Engineer: The site on this lipoate-protein ligase from an Altiarchaeota archaeon mixes greasy side chains with charged ones, across helices and a loop. How does a nanobody cover the first kind while giving the second the polar partners they need?

The target sequence is MELHEVDHKVPNGKLIRIKAALMGNSIQQITITGDFFLHPEERIVELERVLVGYEVDERKITSITNRILSGTTMVGISSNELTKAIMKLRSI

The starting nanobody is QVQLVESGGGLVQPRGSLRLSCAASGFTDDILSISWYRQAPGKEREMVSTIYMGGGRTNYSDSVKGRFTISRDNAKNTVYLHMNSLKPEDTAVYYCNANTLGSSPWGQGTQVTVSS

Here is the predicted structure of the unmutated complex.
Amino acid sequence: MELHEVDHKVPNGKLIRIKAALMGNSIQQITITGDFFLHPEERIVELERVLVGYEVDERKITSITNRILSGTTMVGISSNELTKAIMKLRSI
Amino acid sequence: QVQLVESGGGLVQPRGSLRLSCAASGFTDDILSISWYRQAPGKEREMVSTIYMGGGRTNYSDSVKGRFTISRDNAKNTVYLHMNSLKPEDTAVYYCNANTLGSSPWGQGTQVTVSS
């Protein structure tokens, strides 16, 4: 199990920080933080919970992130930028 | 296109036990989580427990922690709610809900009545 931390600065936006424990390409634990606004805040926690057990695969991460964050209010980030941030785990 | 069918409800004495089943069919690979909710007469529907399909993690409301256990049987596409130490305030219609990639379908519900 490998521990990872990545930062993703959204152009003209906010910082997204991803902390994750990976086993191979599979997410064992993930924490999403940053100086962005997302409401309701509970959706970030739900996304973190749902992602456990999935591989860092762009198609799957995109689908899950879009689904879980649907209908939220976001400032300084988007679902697409969150997906990009999570996908940085694959390049480590 | 996920369908959910609850079963296992009934009448039980206080401090008794009951097992509810939530059978899923259709595009079950799209299911991200399955939750049990309950609604007592005149009250809002409230979350009881959730199981996450990817990692198998579970979550419980404070009112049921230590008494209820959620589990799944992947071979049967079925999620269970094991209810122990039942109280009259657990009387409600229990619903399962799936959070899928495309929708959040509900089952029809199953009545649990704990005699006072």
């Amino acid at each position: 199990m490998e521990l990872h931390e990545v930062d993703h600065k959204v152009p003209n936006g906010k910082l997204i920080r991803i902390k994750a424990a990976l086993m191979g390409n599979s997410i064992q634990q993930i924490t999403i933080t940053g100086d962005f606004f997302l409401h309701p805040e509970e959706r970030i926690v739900e996304l973190e919970r749902v992602l456990v057990g999935y591989e860092v695969d762009e198609r799957k991460i995109t689908s899950i992130t879009n689904r879980i964050l649907s209908g939220t209010t976001m400032v300084g980030i988007s679902s697409n930028e969150l997906t990009k941030a999570i996908m940085k785990l694959r390049s480590i | 296109q996920v369908q959910l069918v609850e079963s296992g409800g009934g009448l039980v004495q206080p401090r008794g036990s009951l097992r509810l089943s939530c059978a899923a069919s259709g595009f079950t690979d799209d299911i991200l989580s399955i939750s049990w909710y309950r609604q007592a007469p005149g009250k809002e529907r409230e979350m009881v427990s959730t199981i996450y399909m990817g990692g198998g993690r579970t979550n419980y409301s404070d009112s049921v922690k230590g008494r209820f256990t959620i589990s799944r049987d992947n071979a049967k596409n079925t999620v269970y709610l094991h209810m122990n130490s039942l109280k009259p305030e657990d009387t409600a219609v229990y619903y399962c809900n799936a959070n899928t990639l495309g929708s959040s379908p509900w089952g029809q519900g199953t009545q649990v009545t704990v005699s006072s």

Analyst: The hydrophobic part includes the target's Val50, Ile64 and Ile68, with Glu46, Arg49 and Arg67 nearby and Val52 to Tyr54 in the loop. Numbering is sequential along each chain, with no antibody scheme. Every structure and outcome here is a computed prediction, untested by experiment.

Engineer: Take tryptophan's smaller cousin, tyrosine, in place of the binder's Ile31, a CDR1 residue that only grazes the target's Tyr54.

Analyst: Predicted binding is about the same. Tyr31 also just brushes Tyr54, though the binder's Leu32 gains contact with the target's Arg67. Position 31 seems too peripheral for the ring to help, and the starting design remains the running best.

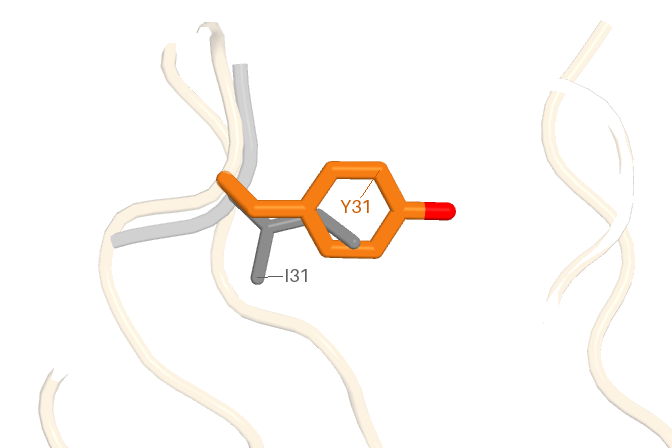
Tyrosine in place of Ile31, with no target residue close enough to draw; close-ups show the old side chain gray, the new one orange and target residues blue. Throughout, dashed lines are the polar contacts of just the one model drawn; the text follows the consensus of the predictions, so the two can differ.

Engineer: What about lysine in place of Leu32, which rests against the target's Val50 and Ile64?

Analyst: The variant is far less likely to bind, by the model, and has no reliable pose. Burying a charge against those hydrocarbon side chains is probably too costly.

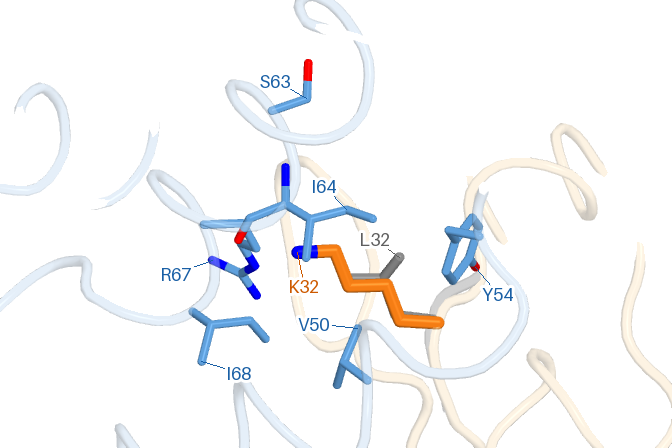
Lysine in place of Leu32, overlaid on the earlier pose, with target Val50, Ile64, Arg67 and Ile68.

Engineer: In CDR3, the backbone of Ser103 hydrogen-bonds to the target's Arg67. Suppose isoleucine takes its place.

Analyst: Predicted binding is much weaker. Ile103 keeps no consistent contact with the target. Although the bond comes from the backbone, a branched side chain may disturb the loop shape that presents it.

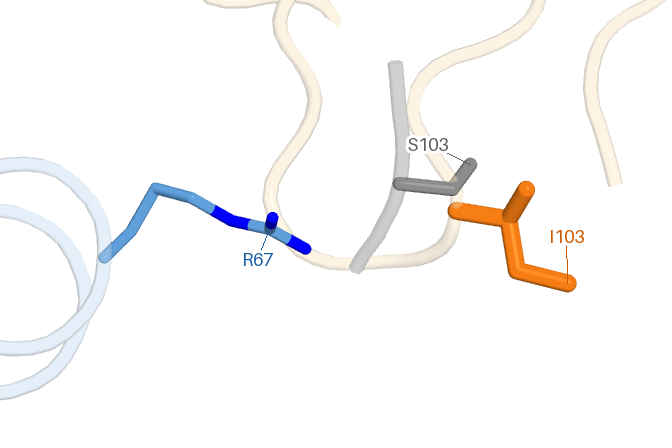
Isoleucine in place of Ser103, with target Arg67.

Engineer: Tyr52 in CDR2 hydrogen-bonds to the target's Glu46 and lies against Glu46, Arg49 and Val50. How does lysine fare there?

Analyst: Far worse for predicted binding, and the model cannot place the nanobody with confidence. Lysine could in principle pair with Glu46, but it likely loses the ring's broad contact and brings positive charge near Arg49.

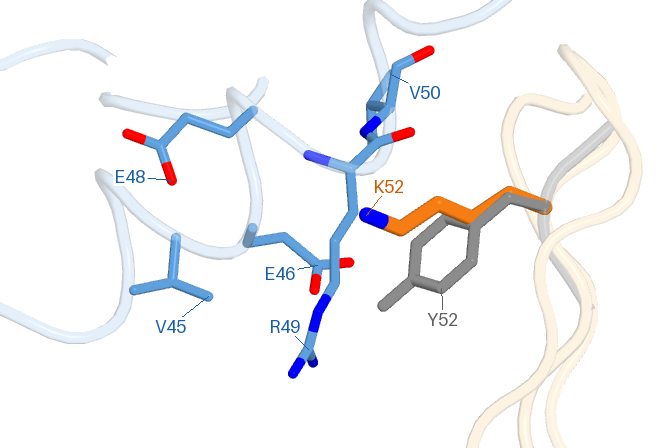
Lysine in place of Tyr52, overlaid on the earlier pose, with target Glu46, Arg49 and Val50.

Engineer: And threonine in place of Gly55, also in CDR2, whose backbone hydrogen-bonds to the backbone of the target's Val52?

Analyst: By the model, binding becomes far less likely, with no dependable pose. Glycine may allow a close approach or a backbone shape that threonine resists.

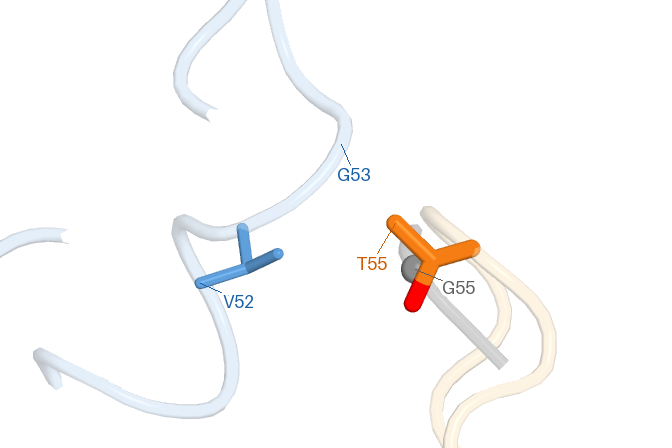
Threonine in place of Gly55, with target Val52 and Gly53.

Engineer: Try histidine in place of Tyr52, the ring against the target's Glu46, Arg49 and Val50.

Analyst: Predicted binding weakens sharply, and no convincing pose emerges. Being aromatic is evidently insufficient: histidine is shorter and more polar, and probably covers that surface poorly.

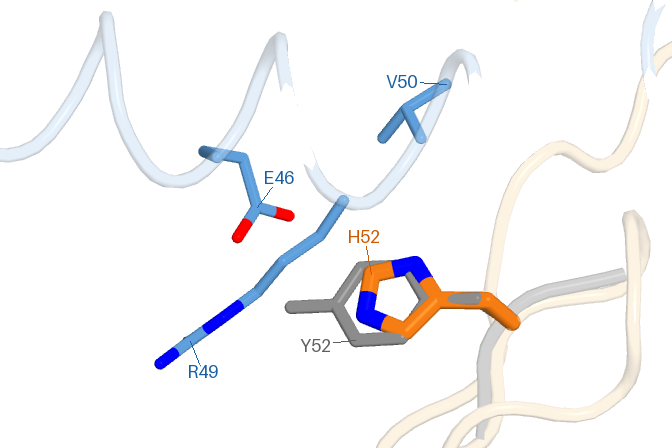
Histidine in place of Tyr52, overlaid on the earlier pose, with target Glu46, Arg49 and Val50.

Engineer: What does tryptophan do in place of Ser103, with its backbone bond to the target's Arg67?

Analyst: It makes the nanobody much less likely to bind, by the model. Trp103 only skims Arg67, and the hydrogen bond is gone. Together with isoleucine, this suggests the loop accommodates bulky hydrophobic residues badly here.

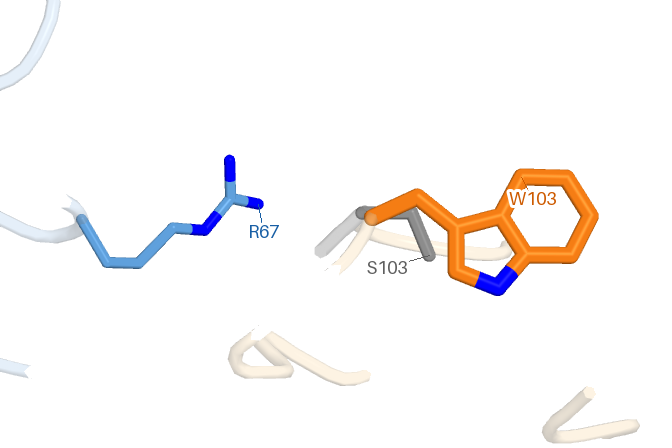
Tryptophan in place of Ser103, with target Arg67.

Engineer: Leu101 in CDR3 sits against the target's Ser63 and Ile64. Consider glutamine in its place.

Analyst: Predicted binding is far weaker, and the pose becomes uncertain. Glutamine is similar in size, but its polar amide is presumably a poor partner for Ile64.

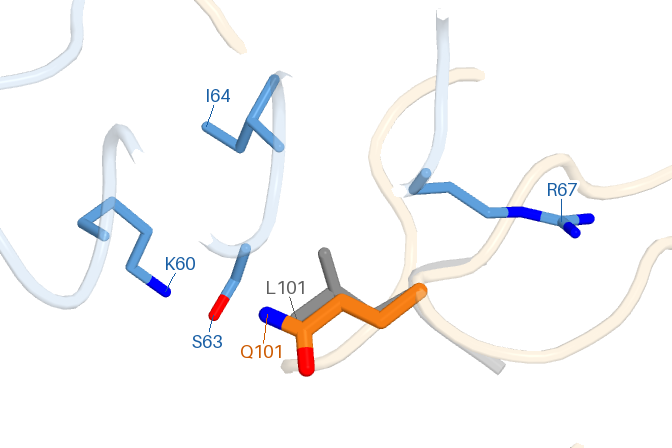
Glutamine in place of Leu101, overlaid on the earlier pose, with target Ser63, Ile64 and Arg67.

Engineer: And tyrosine in place of that same Leu101, against Ser63 and Ile64?

Analyst: This variant is also far less likely to bind, by the model, which finds no trustworthy pose. The spot may need leucine's compact shape as well as its greasiness. None of the swaps so far is carried forward.

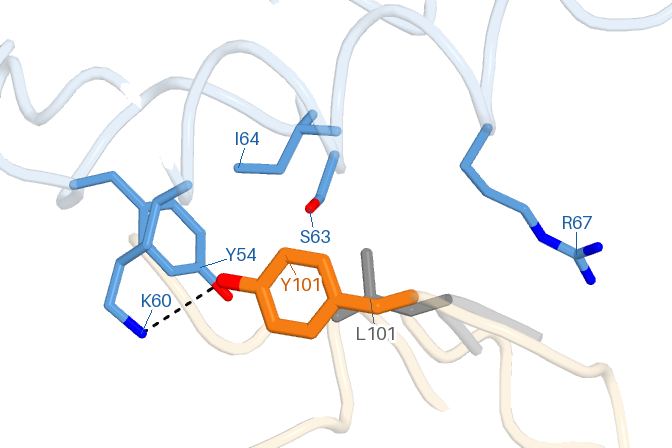
Tyrosine in place of Leu101, with target Lys60, Ser63, Ile64 and Arg67.

Engineer: Asn59 in CDR2 makes only glancing contact with the target's Arg49. What happens with glutamate in its place?

Analyst: Predicted binding is stronger, and this becomes the running best. Glu59 forms a salt bridge with Arg49, the likely source of the gain. The binder's Arg57 now lies against Arg49 despite their like charges, which the glutamate may offset, and loses its bond to the backbone of the target's Gln28. The target's Glu46 also changes partners, leaving the binder's Tyr52 and hydrogen-bonding to its Asn99.

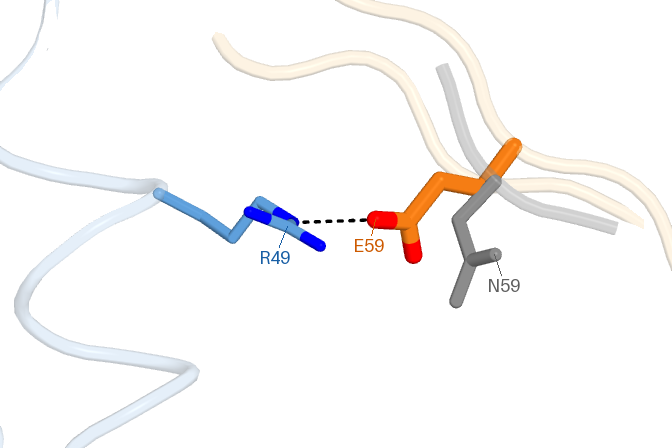
Glutamate in place of Asn59, with target Arg49.

Engineer: So Asn99 in CDR3 now hydrogen-bonds to the target's Glu46 and Arg67. What about phenylalanine there?

Analyst: Predicted binding is essentially unchanged, so the running best keeps asparagine. Phe99 gives up those bonds and leans on Arg67 and Ile68. Meanwhile the binder's Tyr52 regains its bond to Glu46, and the backbone of its Leu101 bonds to Arg67. The gains and losses appear to cancel.

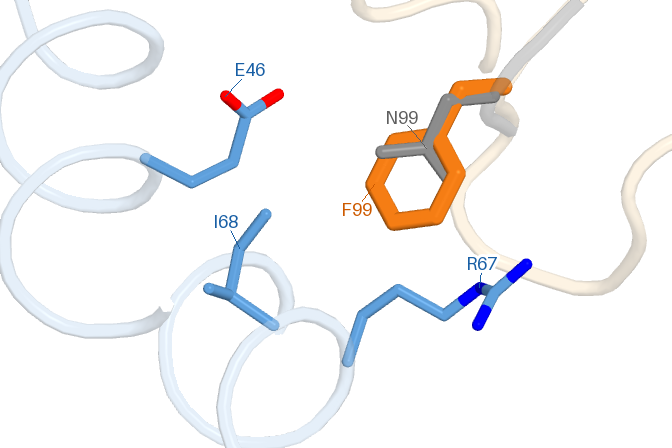
Phenylalanine in place of Asn99, with target Glu46, Arg67 and Ile68.

Engineer: Ser33 in CDR1 has no consistent contact with the target. How does tyrosine do in its place?

Analyst: The variant is more likely to bind, by the model, and becomes the running best, carrying both Tyr33 and Glu59. Tyr33 hydrogen-bonds to the target's Glu46 and rests against Glu46 and Val50. It probably fills space that serine cannot reach, with a ring for the hydrophobic surface and a hydroxyl for the carboxylate.

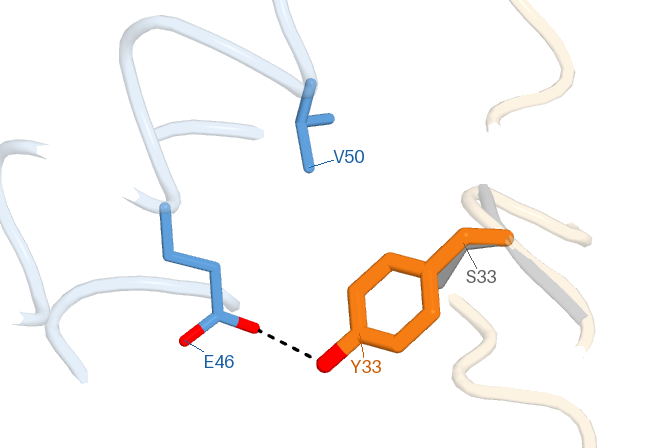
Tyrosine in place of Ser33, with target Glu46 and Val50.

Engineer: Now tryptophan in place of Ile31, which just brushes the target's Tyr54.

Analyst: Predicted binding is weaker. Trp31 makes the same marginal contact, so the bulk adds no useful interface, but the contacts don't explain the loss.

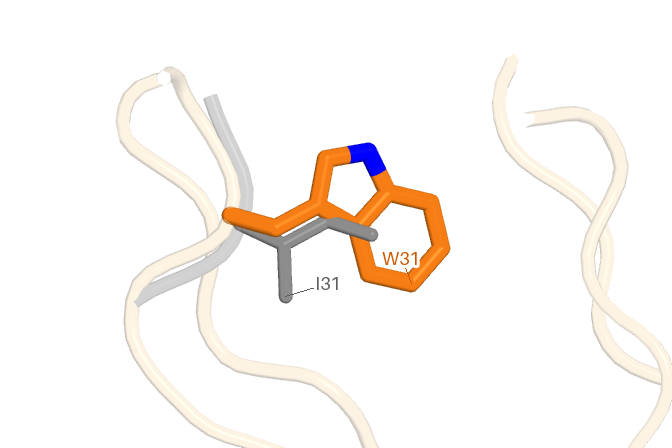
Tryptophan in place of Ile31, with no target residue close enough to draw.

Engineer: What of phenylalanine in place of Gly55, the backbone partner of the target's Val52?

Analyst: By the model, it is less likely to bind. Phe55 lies against the target's Gln28, Val52 and Gly53, but the backbone hydrogen bond disappears. The new surface apparently fails to repay that loss. As with threonine, a side chain seems to obstruct what glycine permits.

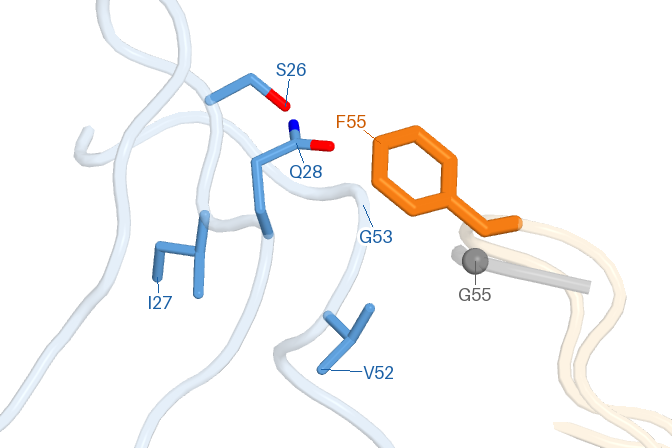
Phenylalanine in place of Gly55, with target Gln28, Val52 and Gly53.

Engineer: In the running best, Tyr52 lies against the target's Arg49 and Val50. Suppose proline replaces it.

Analyst: Predicted binding falls a long way. Pro52 touches Arg49 but not Val50. Elsewhere the binder's Gly55 loses its bond to Val52, Asn99 loses its bond to Glu46, and Leu32 trades Ile64 for Arg67. Removing the aromatic ring and constraining the backbone likely shifts the whole interface.

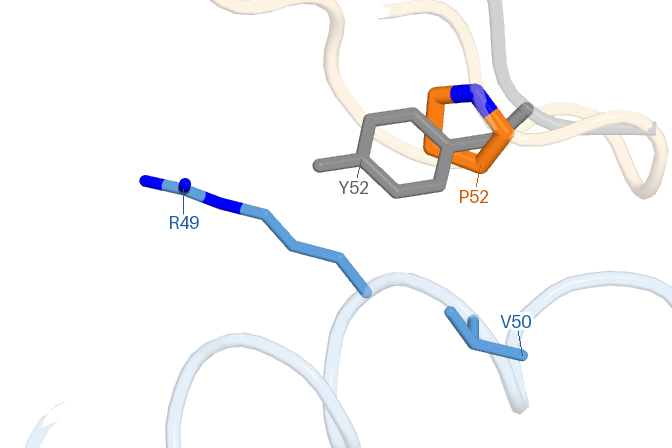
Proline in place of Tyr52, with target Arg49 and Val50.

Engineer: And lysine in place of Tyr52, against Arg49 and Val50, now that Tyr33 and Glu59 are present?

Analyst: It is again far less likely to bind, by the model, with no settled pose. Tyr52 no longer bonds to Glu46 in the running best, so its value probably lies in the ring's fit.

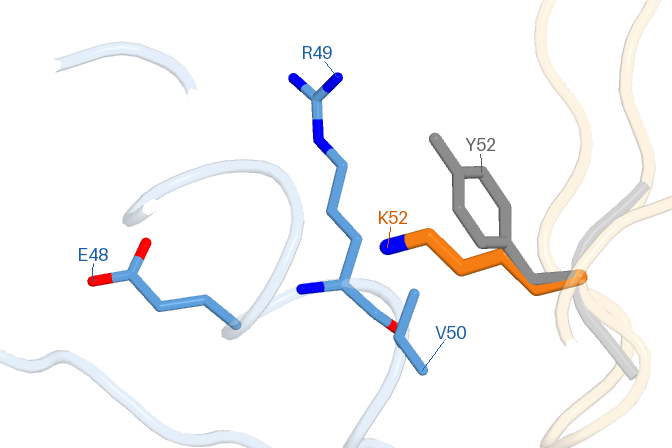
Lysine in place of Tyr52, overlaid on the earlier pose, with target Glu48, Arg49 and Val50.

Engineer: What about tryptophan in place of Asn99, which bonds to the target's Glu46 and Arg67?

Analyst: Predicted binding is much weaker. Trp99 rests against Arg67, without those hydrogen bonds or phenylalanine's contact with Ile68. The larger ring may fit badly, although phenylalanine's result comes from a design without Tyr33, so size may not be the only difference.

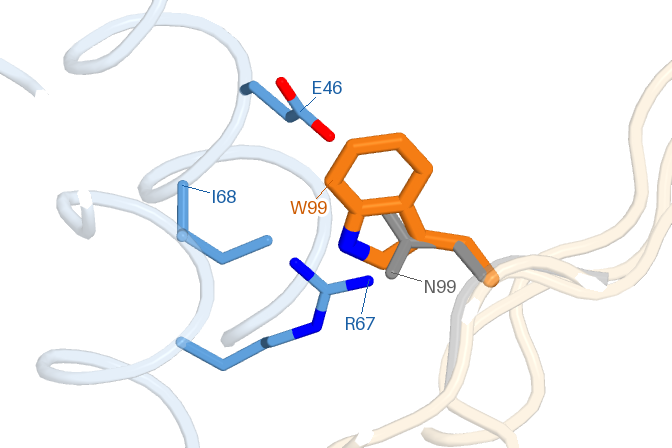
Tryptophan in place of Asn99, with target Glu46, Arg67 and Ile68.

Engineer: How does the running best take tyrosine in place of Leu101, against the target's Ser63 and Ile64?

Analyst: It becomes far less likely to bind, by the model. Tyr101 still touches both residues, while the binder's Asn99 loses its bond to Glu46. The ring may nudge CDR3 out of position, though these contacts hardly account for so large a drop.

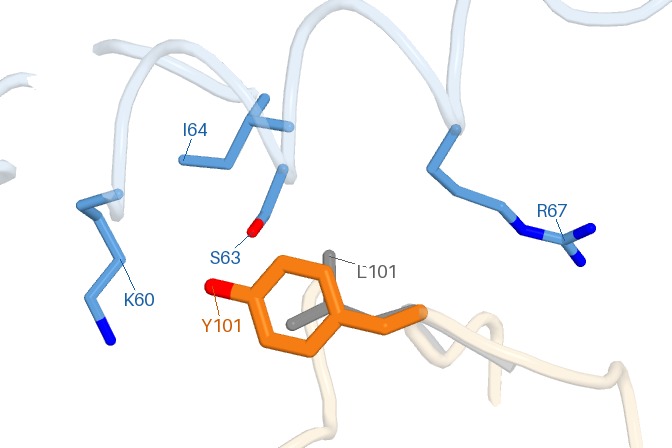
Tyrosine in place of Leu101, with target Lys60, Ser63, Ile64 and Arg67.

Engineer: Which design comes out best overall?

Analyst: The one with glutamate in place of Asn59 and tyrosine in place of Ser33. Its predicted binding is far stronger than the starting design's, and its modelled interface is confident.

Its sequence is QVQLVESGGGLVQPRGSLRLSCAASGFTDDILYISWYRQAPGKEREMVSTIYMGGGRTEYSDSVKGRFTISRDNAKNTVYLHMNSLKPEDTAVYYCNANTLGSSPWGQGTQVTVSS

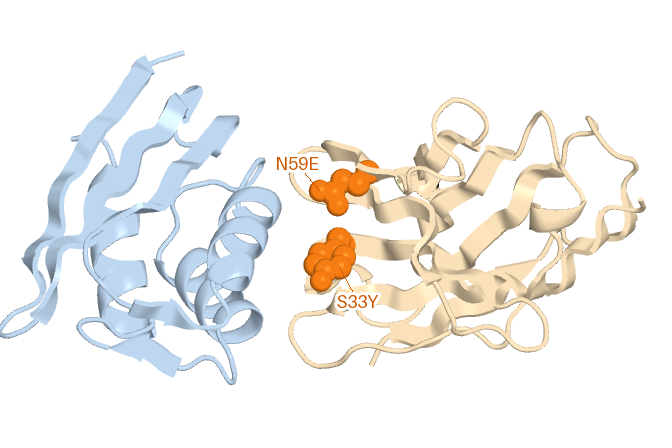
The final complex, with the target pale blue, the binder pale orange and the changed side chains, Tyr33 and Glu59, as orange spheres.

Engineer: So what does this target want from a binder?

Analyst: The predictions favor leucines at binder positions 32 and 101, the first against the target's Val50, Ile64 and Ile68, the second against Ser63 and Ile64. They favor tyrosine at 52 over the target's Arg49 and Val50, tyrosine at 33 reaching Glu46, and glutamate at 59 pairing with Arg49. Glycine at 55 preserves the backbone bond to the target's Val52. Around the target's Arg67, they favor a CDR3 that hydrogen-bonds through Asn99, Ser104 and the backbones of Thr100 and Ser103, though phenylalanine at 99 is tolerated in the design without Tyr33.

They disfavor lysine at 32, lysine, histidine or proline at 52, glutamine or tyrosine at 101, bulk at 55 or 103, and tryptophan at 31 or 99. The predicted gains come from keeping the existing core and giving underused positions a side chain that complements a nearby target residue.